Reshaping an antibody interface on NapD

The binder, an antibody Fv, covers a patch of helices and adjoining loops on the chaperone NapD from a Gammaproteobacteria bacterium, where charged, polar and hydrophobic side chains lie close together. All structures and binding effects here are computed predictions, not measurements.

Target, possibly a single domain: MNISGVLVKAYPEKIVNIEKILATMNGVEVHGNNKDGRIVITVEQASAGRVSDTLVEIQDVPGVLSAAMIYHQFED

Starting design: VH: EVQLVESGGGLVQPGKSLKLSCEASGFTFSLYDMHWVRQAPGRGLESVAYINPNGSTIKYADAVKGRFTVSRDNAKNLLFLQMNILKSEDTAMYYCARLDVGDDYWGQGTMVTVSS VL: DIQMTQSPSSLPASLGDRVTINCQASQDIGRALNWYQQKPGKAPKLLIYYAKLLADGVPSRFSGSGSGRDSSFTISSLESEDIGSYYCQQTRGKLFTFGPGTKLEIK

Predicted starting complex, target first:
Amino acid sequence: MNISGVLVKAYPEKIVNIEKILATMNGVEVHGNNKDGRIVITVEQASAGRVSDTLVEIQDVPGVLSAAMIYHQFED
Amino acid sequence: EVQLVESGGGLVQPGKSLKLSCEASGFTFSLYDMHWVRQAPGRGLESVAYINPNGSTIKYADAVKGRFTVSRDNAKNLLFLQMNILKSEDTAMYYCARLDVGDDYWGQGTMVTVSS
Amino acid sequence: DIQMTQSPSSLPASLGDRVTINCQASQDIGRALNWYQQKPGKAPKLLIYYAKLLADGVPSRFSGSGSGRDSSFTISSLESEDIGSYYCQQTRGKLFTFGPGTKLEIK
Repeated sequence: MNISGVLVKAYPEKIVNIEKILATMNGVEVHGNNKDGRIVITVEQASAGRVSDTLVEIQDVPGVLSAAMIYHQFED
Repeated sequence: EVQLVESGGGLVQPGKSLKLSCEASGFTFSLYDMHWVRQAPGRGLESVAYINPNGSTIKYADAVKGRFTVSRDNAKNLLFLQMNILKSEDTAMYYCARLDVGDDYWGQGTMVTVSS
Repeated sequence: DIQMTQSPSSLPASLGDRVTINCQASQDIGRALNWYQQKPGKAPKLLIYYAKLLADGVPSRFSGSGSGRDSSFTISSLESEDIGSYYCQQTRGKLFTFGPGTKLEIK
């Protein structure tokens, strides 16, 4: 099981709807935001490849400026 | 409240030019992508032009490339569409729109009729 | 350019019916797809964004699904106020493109 902490950046006025989009993604949990356009999420998937695929999907969300991994944990 | 008000439509002859304006209020205009969308009478919606906040990225529908120019004046909260070499198929209601993730705002539209 | 198609182009239906409208993109757009309603004489209104999320104030009888190239829009139980035209719209590119529309009518 692979868990990554991810920082998603977006314009502040789009955060609420981007969080709704992110919450629809398998393995994605929204943990909070700050009002300046940063959203903290975790991505949990069975493999590193599936984590990577999820990160690509997040980057393609309309209104997302960037998505960067800030933490990665691998469990056997 | 967000408001978008289009103006500048009217009856024009083929081959002539017309400039549409859209006045924005109720939001910080300079932070938003803006769109022109048109609808011919009895027909569907067709995107015409896109412009990002600082005007550095602009896109046009193939049908209007080379003839239409979108621009914006962020200090005056104005969006423009310069329409040159008008054709009968450009006859439509033209909407100014702010199309966000999960939100949309439209003006009332301004009618452009291209007819001899 | 990403081309969008819709079916059916015209949909007569009875009150209380479950109605479904389909949309296809010329290429993979993921879930970057919206649905709009347009009532006669009015500007369009966003109903669904990101293939399945309801815009604020939109009744729960409206729903959407799909990913990739194929998407659908459903009204679970048609009401008289739902009459109008429905458009899908891709949002993968900067210039959004709309489907040709589906006219929903009471038969």

Numbering is sequential along each chain. Binder residues are marked VH or VL, and unmarked residues belong to NapD. Each trial makes a substitution in the incumbent, the best design so far, and is compared with it.

Is binding impaired by VH D103->L? Yes, it is predicted to be severely impaired. The aspartate in CDR-H3 hydrogen bonds to N17, whereas with leucine the model cannot place the binder reliably. A bulky, nonpolar side chain probably sits badly beside this polar residue.

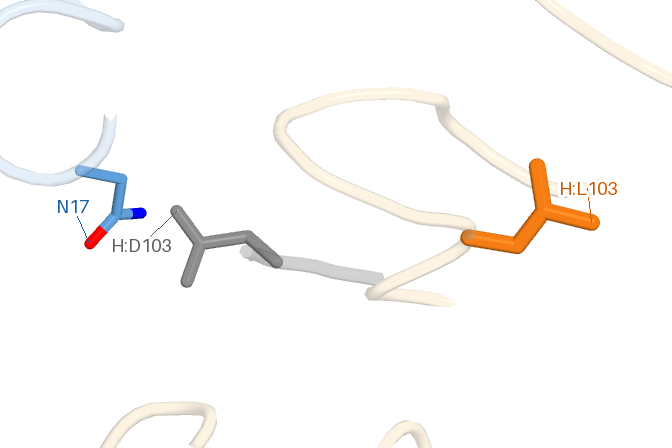
VH D103->L near N17, overlaid on the earlier pose, with the old side chain gray, the new one orange and target residues blue. Here and below, any dashes link polar atoms that lie close in one sampled model; the text follows the consensus of the predictions, so the two can differ.

With VL L53->V, is binding tightened or loosened? Tightened, by the look of the prediction. Leucine in CDR-L2 lies against K20, I21 and T24, and the shorter valine keeps K20 and I21. VL R31 gains a hydrogen bond to T24, while VH Y32 leaves E13 and VH D103 loses its bond to N17. A smaller hydrophobic group may let the light chain settle more comfortably. This variant becomes the incumbent.

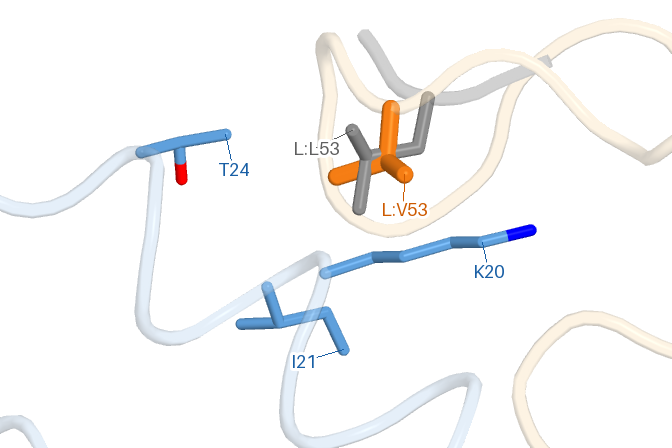
VL L53->V with K20, I21 and T24.

Does the binder bind better with VH V101->R? No, it is expected to bind far worse. Valine in CDR-H3 nestles against K14 and P62, and its backbone hydrogen bonds to N17. Arginine yields no trustworthy pose, perhaps because a long, charged side chain is ill suited to this largely hydrophobic contact.

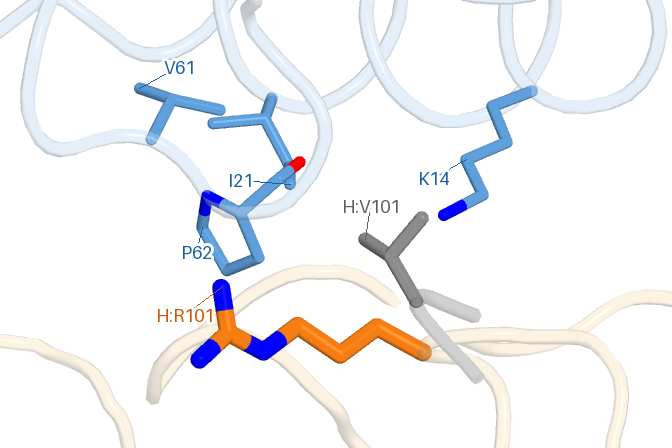
VH V101->R overlaid on the earlier pose, with K14, I21, V61 and P62.

Is binding impaired by VL Y49->N? Yes, heavily, in the model. This framework tyrosine hydrogen bonds to N17 and rests against both N17 and I21. Asparagine only grazes I21, and the contacts of VH V101 with K14 and VL K52 with T24 also disappear. It seems too small to replace the ring.

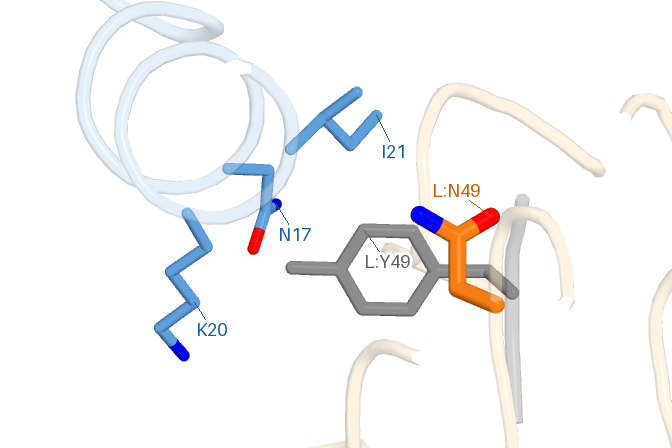
VL Y49->N with N17, K20 and I21.

With VL Y49->Q, is binding tightened or loosened? The prediction has it greatly loosened. Glutamine is longer than asparagine, yet it too gives up N17 and merely brushes I21. VH Y32 now meets K14, and VH V101 leans on N17 and I18, but these additions apparently cannot make up for the tyrosine.

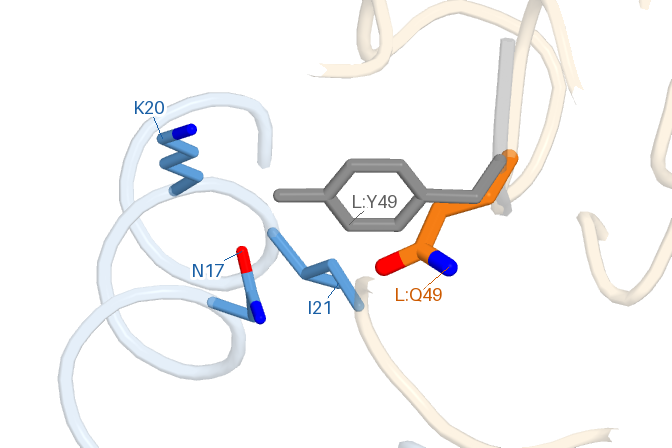
VL Y49->Q with N17, K20 and I21.

Does the binder bind better with VL Y49->H? No, computed binding is much worse. Histidine keeps the packing against I21 but loses N17, and the binder shifts on the target. Its smaller, more polar ring appears unable to span both residues.

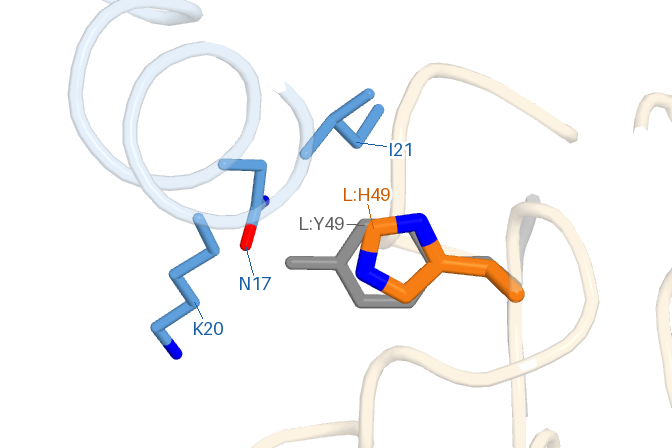
VL Y49->H with N17, K20 and I21.

Is binding impaired by VH L31->R? Not at all; it is predicted to be enhanced. Leucine in CDR-H1 has no consistent contact with NapD, and arginine just reaches E13. Attraction between opposite charges could help, though so faint a contact does not fully explain the gain. The substitution joins VL V53 in the incumbent.

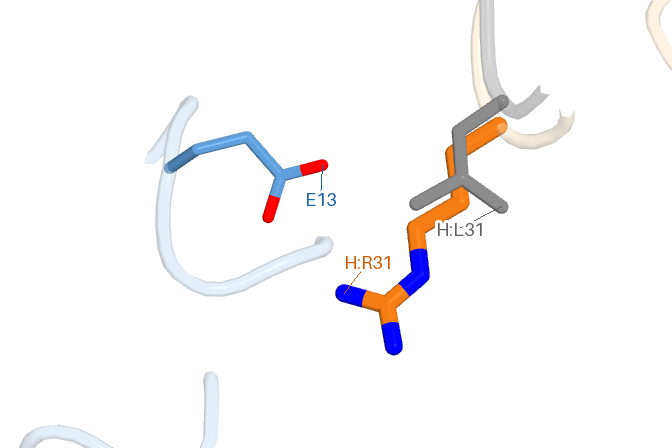
VH L31->R with E13.

With VH D103->S, is binding tightened or loosened? Seemingly neither, in the model. By now the aspartate only skims N17, and serine does likewise, while VL Y50 loses touch with V61. The negative charge looks dispensable when a small polar group replaces it. The incumbent keeps its aspartate.

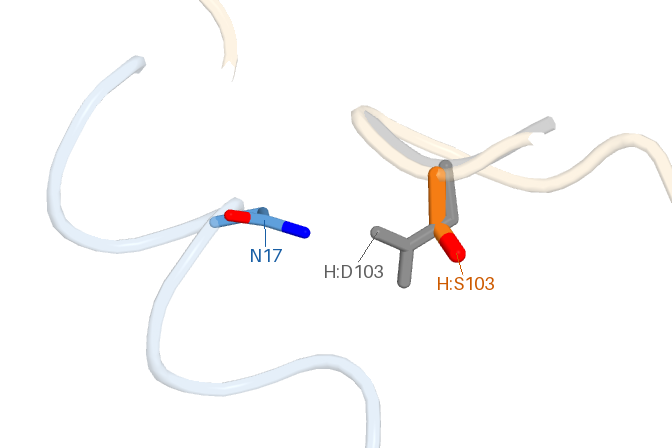
VH D103->S with N17.

Does the binder bind better with VH D103->P? No, the prediction is far worse. Proline loses even the light touch on N17. VH D100 gives up its packing and salt bridge with K14 and hydrogen bonds to N17 instead, VH V101 also leaves K14, and VH Y32 moves against E13 and K14. Proline's rigid backbone may distort CDR-H3, which would explain how a residue with so little contact can disturb its neighbours.

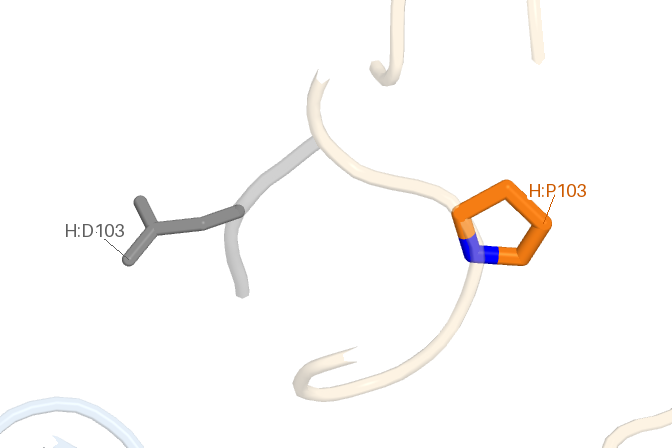
VH D103->P, with the old binder overlaid on the new pose and no target residue close enough to draw.

Is binding impaired by VL A32->H? On the contrary, modelled binding is enhanced. Alanine in CDR-L1 makes no lasting contact. Histidine reaches D60, hydrogen bonds to its side chain and backbone, and lies against D60 and P62, although VL Y50 lets go of V61. A polar ring seems well matched to a spot that offers both bonding partners and a proline to rest on. The incumbent takes up this substitution.

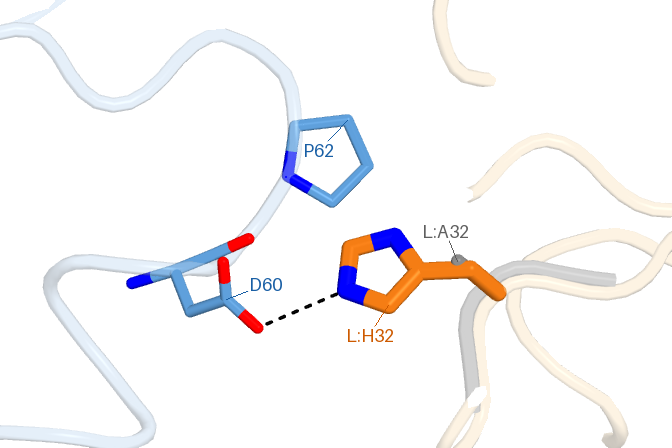
VL A32->H with D60 and P62.

With VL Y49->F, is binding tightened or loosened? Neither, as far as the prediction shows. Without tyrosine's hydroxyl, the hydrogen bonds to the side chain and backbone of N17 vanish, but phenylalanine still covers N17 and I21. Set beside the asparagine, glutamine and histidine results, this suggests that the large aromatic ring matters more than the bonds. Tyrosine stays in the incumbent.

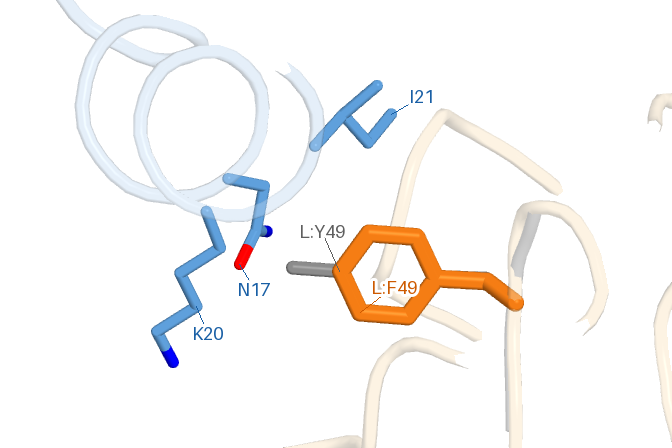
VL Y49->F with N17, K20 and I21.

Does the binder bind better with VH V101->D? No, it is predicted to bind much worse. Aspartate retains valine's backbone bond to N17 and its contact with P62, but loses K14. VH D100 also loses its packing and salt bridge with K14. Since both arginine and aspartate fare badly, the position probably needs an uncharged, hydrophobic side chain.

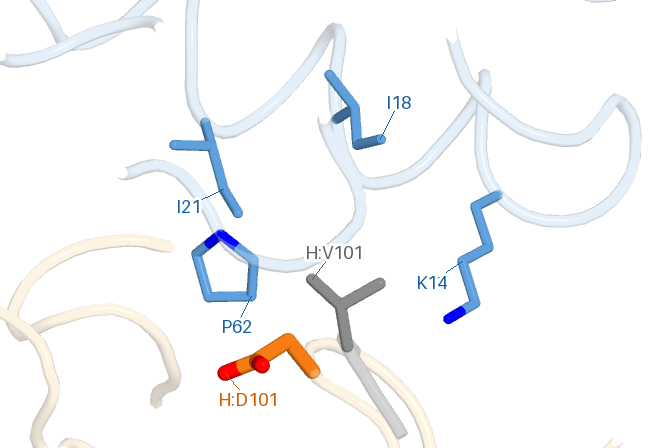
VH V101->D with K14, I18, I21 and P62.

Is binding impaired by VL V53->D? Yes, the computed loss is large. Valine sits against K20 and I21, while with aspartate no dependable pose emerges. A nearby lysine might seem to invite an acid, but the contact is probably with its hydrocarbon stem and the isoleucine, a poor setting for a charge.

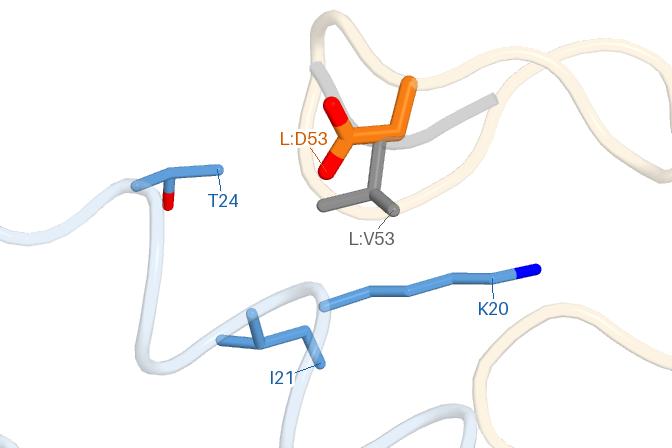
VL V53->D with K20, I21 and T24.

With VL Y49->R, is binding tightened or loosened? Sharply loosened, going by the model. Arginine still touches and hydrogen bonds to N17, and the backbone of VH G102 gains a bond to N17 too. However, tyrosine's contact with I21 and its bond to the N17 backbone are gone. As phenylalanine suggested, hydrogen bonding seems less valuable here than covering N17 and I21 together.

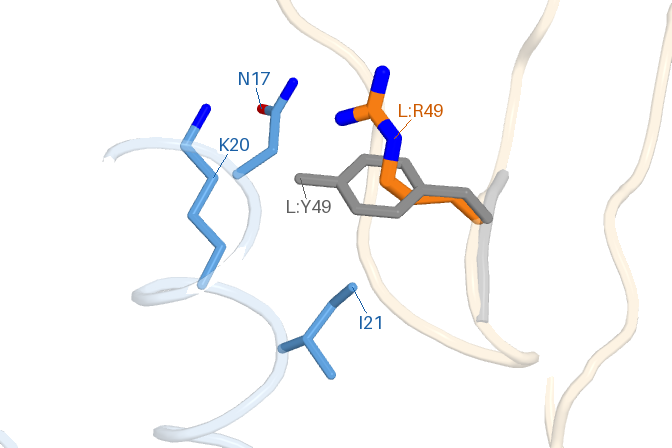
VL Y49->R with N17, K20 and I21.

Does the binder bind better with VH G102->H? No, far worse binding is expected. Glycine in CDR-H3 hardly meets N17, whereas histidine presses against N17 and P62 and hydrogen bonds to the P62 backbone. Meanwhile VH D100 and VH V101 both lose K14, salt bridge included. The added bulk may push the loop out of position, costing more than the new contacts return.

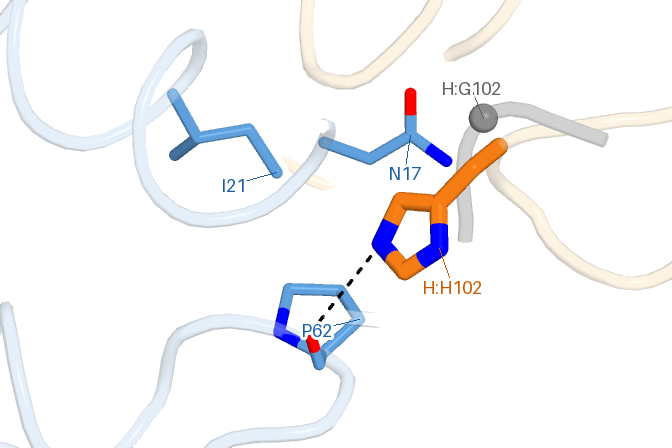
VH G102->H with N17, I21 and P62.

Is binding impaired by VL K52->S? No, it is predicted to be preserved. Lysine in CDR-L2 rests against T24, and serine has no regular contact with the target, so that packing appears to contribute little. The incumbent is unchanged.

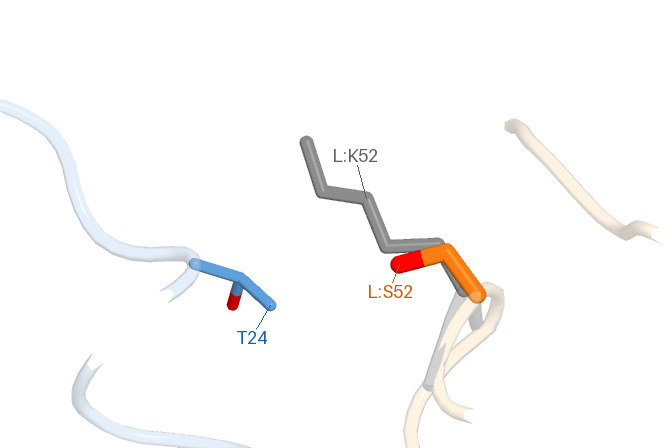
VL K52->S with T24.

The best design overall carries VH L31->R/VL A32->H/VL L53->V. It is predicted to bind far better than the starting design, and its interface is modelled with confidence.

Final design: VH: EVQLVESGGGLVQPGKSLKLSCEASGFTFSRYDMHWVRQAPGRGLESVAYINPNGSTIKYADAVKGRFTVSRDNAKNLLFLQMNILKSEDTAMYYCARLDVGDDYWGQGTMVTVSS VL: DIQMTQSPSSLPASLGDRVTINCQASQDIGRHLNWYQQKPGKAPKLLIYYAKVLADGVPSRFSGSGSGRDSSFTISSLESEDIGSYYCQQTRGKLFTFGPGTKLEIK

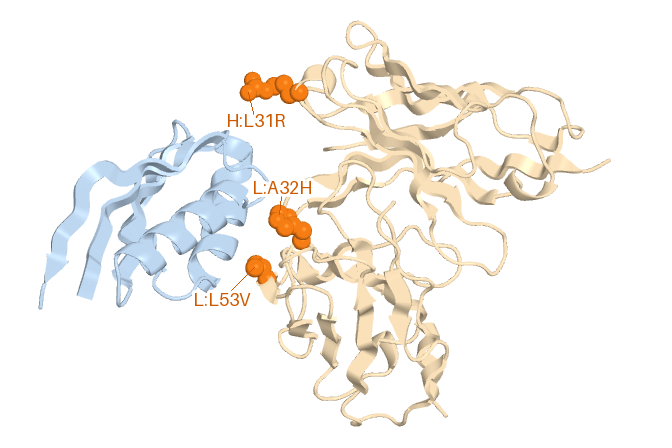
The final complex, with NapD pale blue, the binder pale orange and side chains that differ from the start as orange spheres.

On the helical face of NapD, the predictions favor hydrophobic cover. They call for a large aromatic ring at VL 49, tyrosine or phenylalanine, across N17 and I21, and a compact hydrophobic residue at VL 53, valine over leucine, against K20 and I21. In CDR-H3 they favor valine at VH 101 against K14 and P62, glycine at VH 102, and a small polar residue at VH 103. Around this core, they favor histidine at VL 32 for D60 and P62, and arginine at VH 31 near E13.

The final model also has salt bridges from VH D100 to K14, VL D56 to K20 and VL R92 to D60, with VL R31 hydrogen bonded to T24 and VL Y50 against I21, M25 and P62. None of these binder positions is varied, so their individual worth is unknown.

The predictions argue against smaller polar or charged residues at VL 49, an acid at VL 53, either charge at VH 101, bulk at VH 102, and leucine or proline at VH 103. Several of the unfavorable CDR-H3 substitutions also break the salt bridge from VH D100 to K14, so new contacts in that loop are best weighed against what they displace.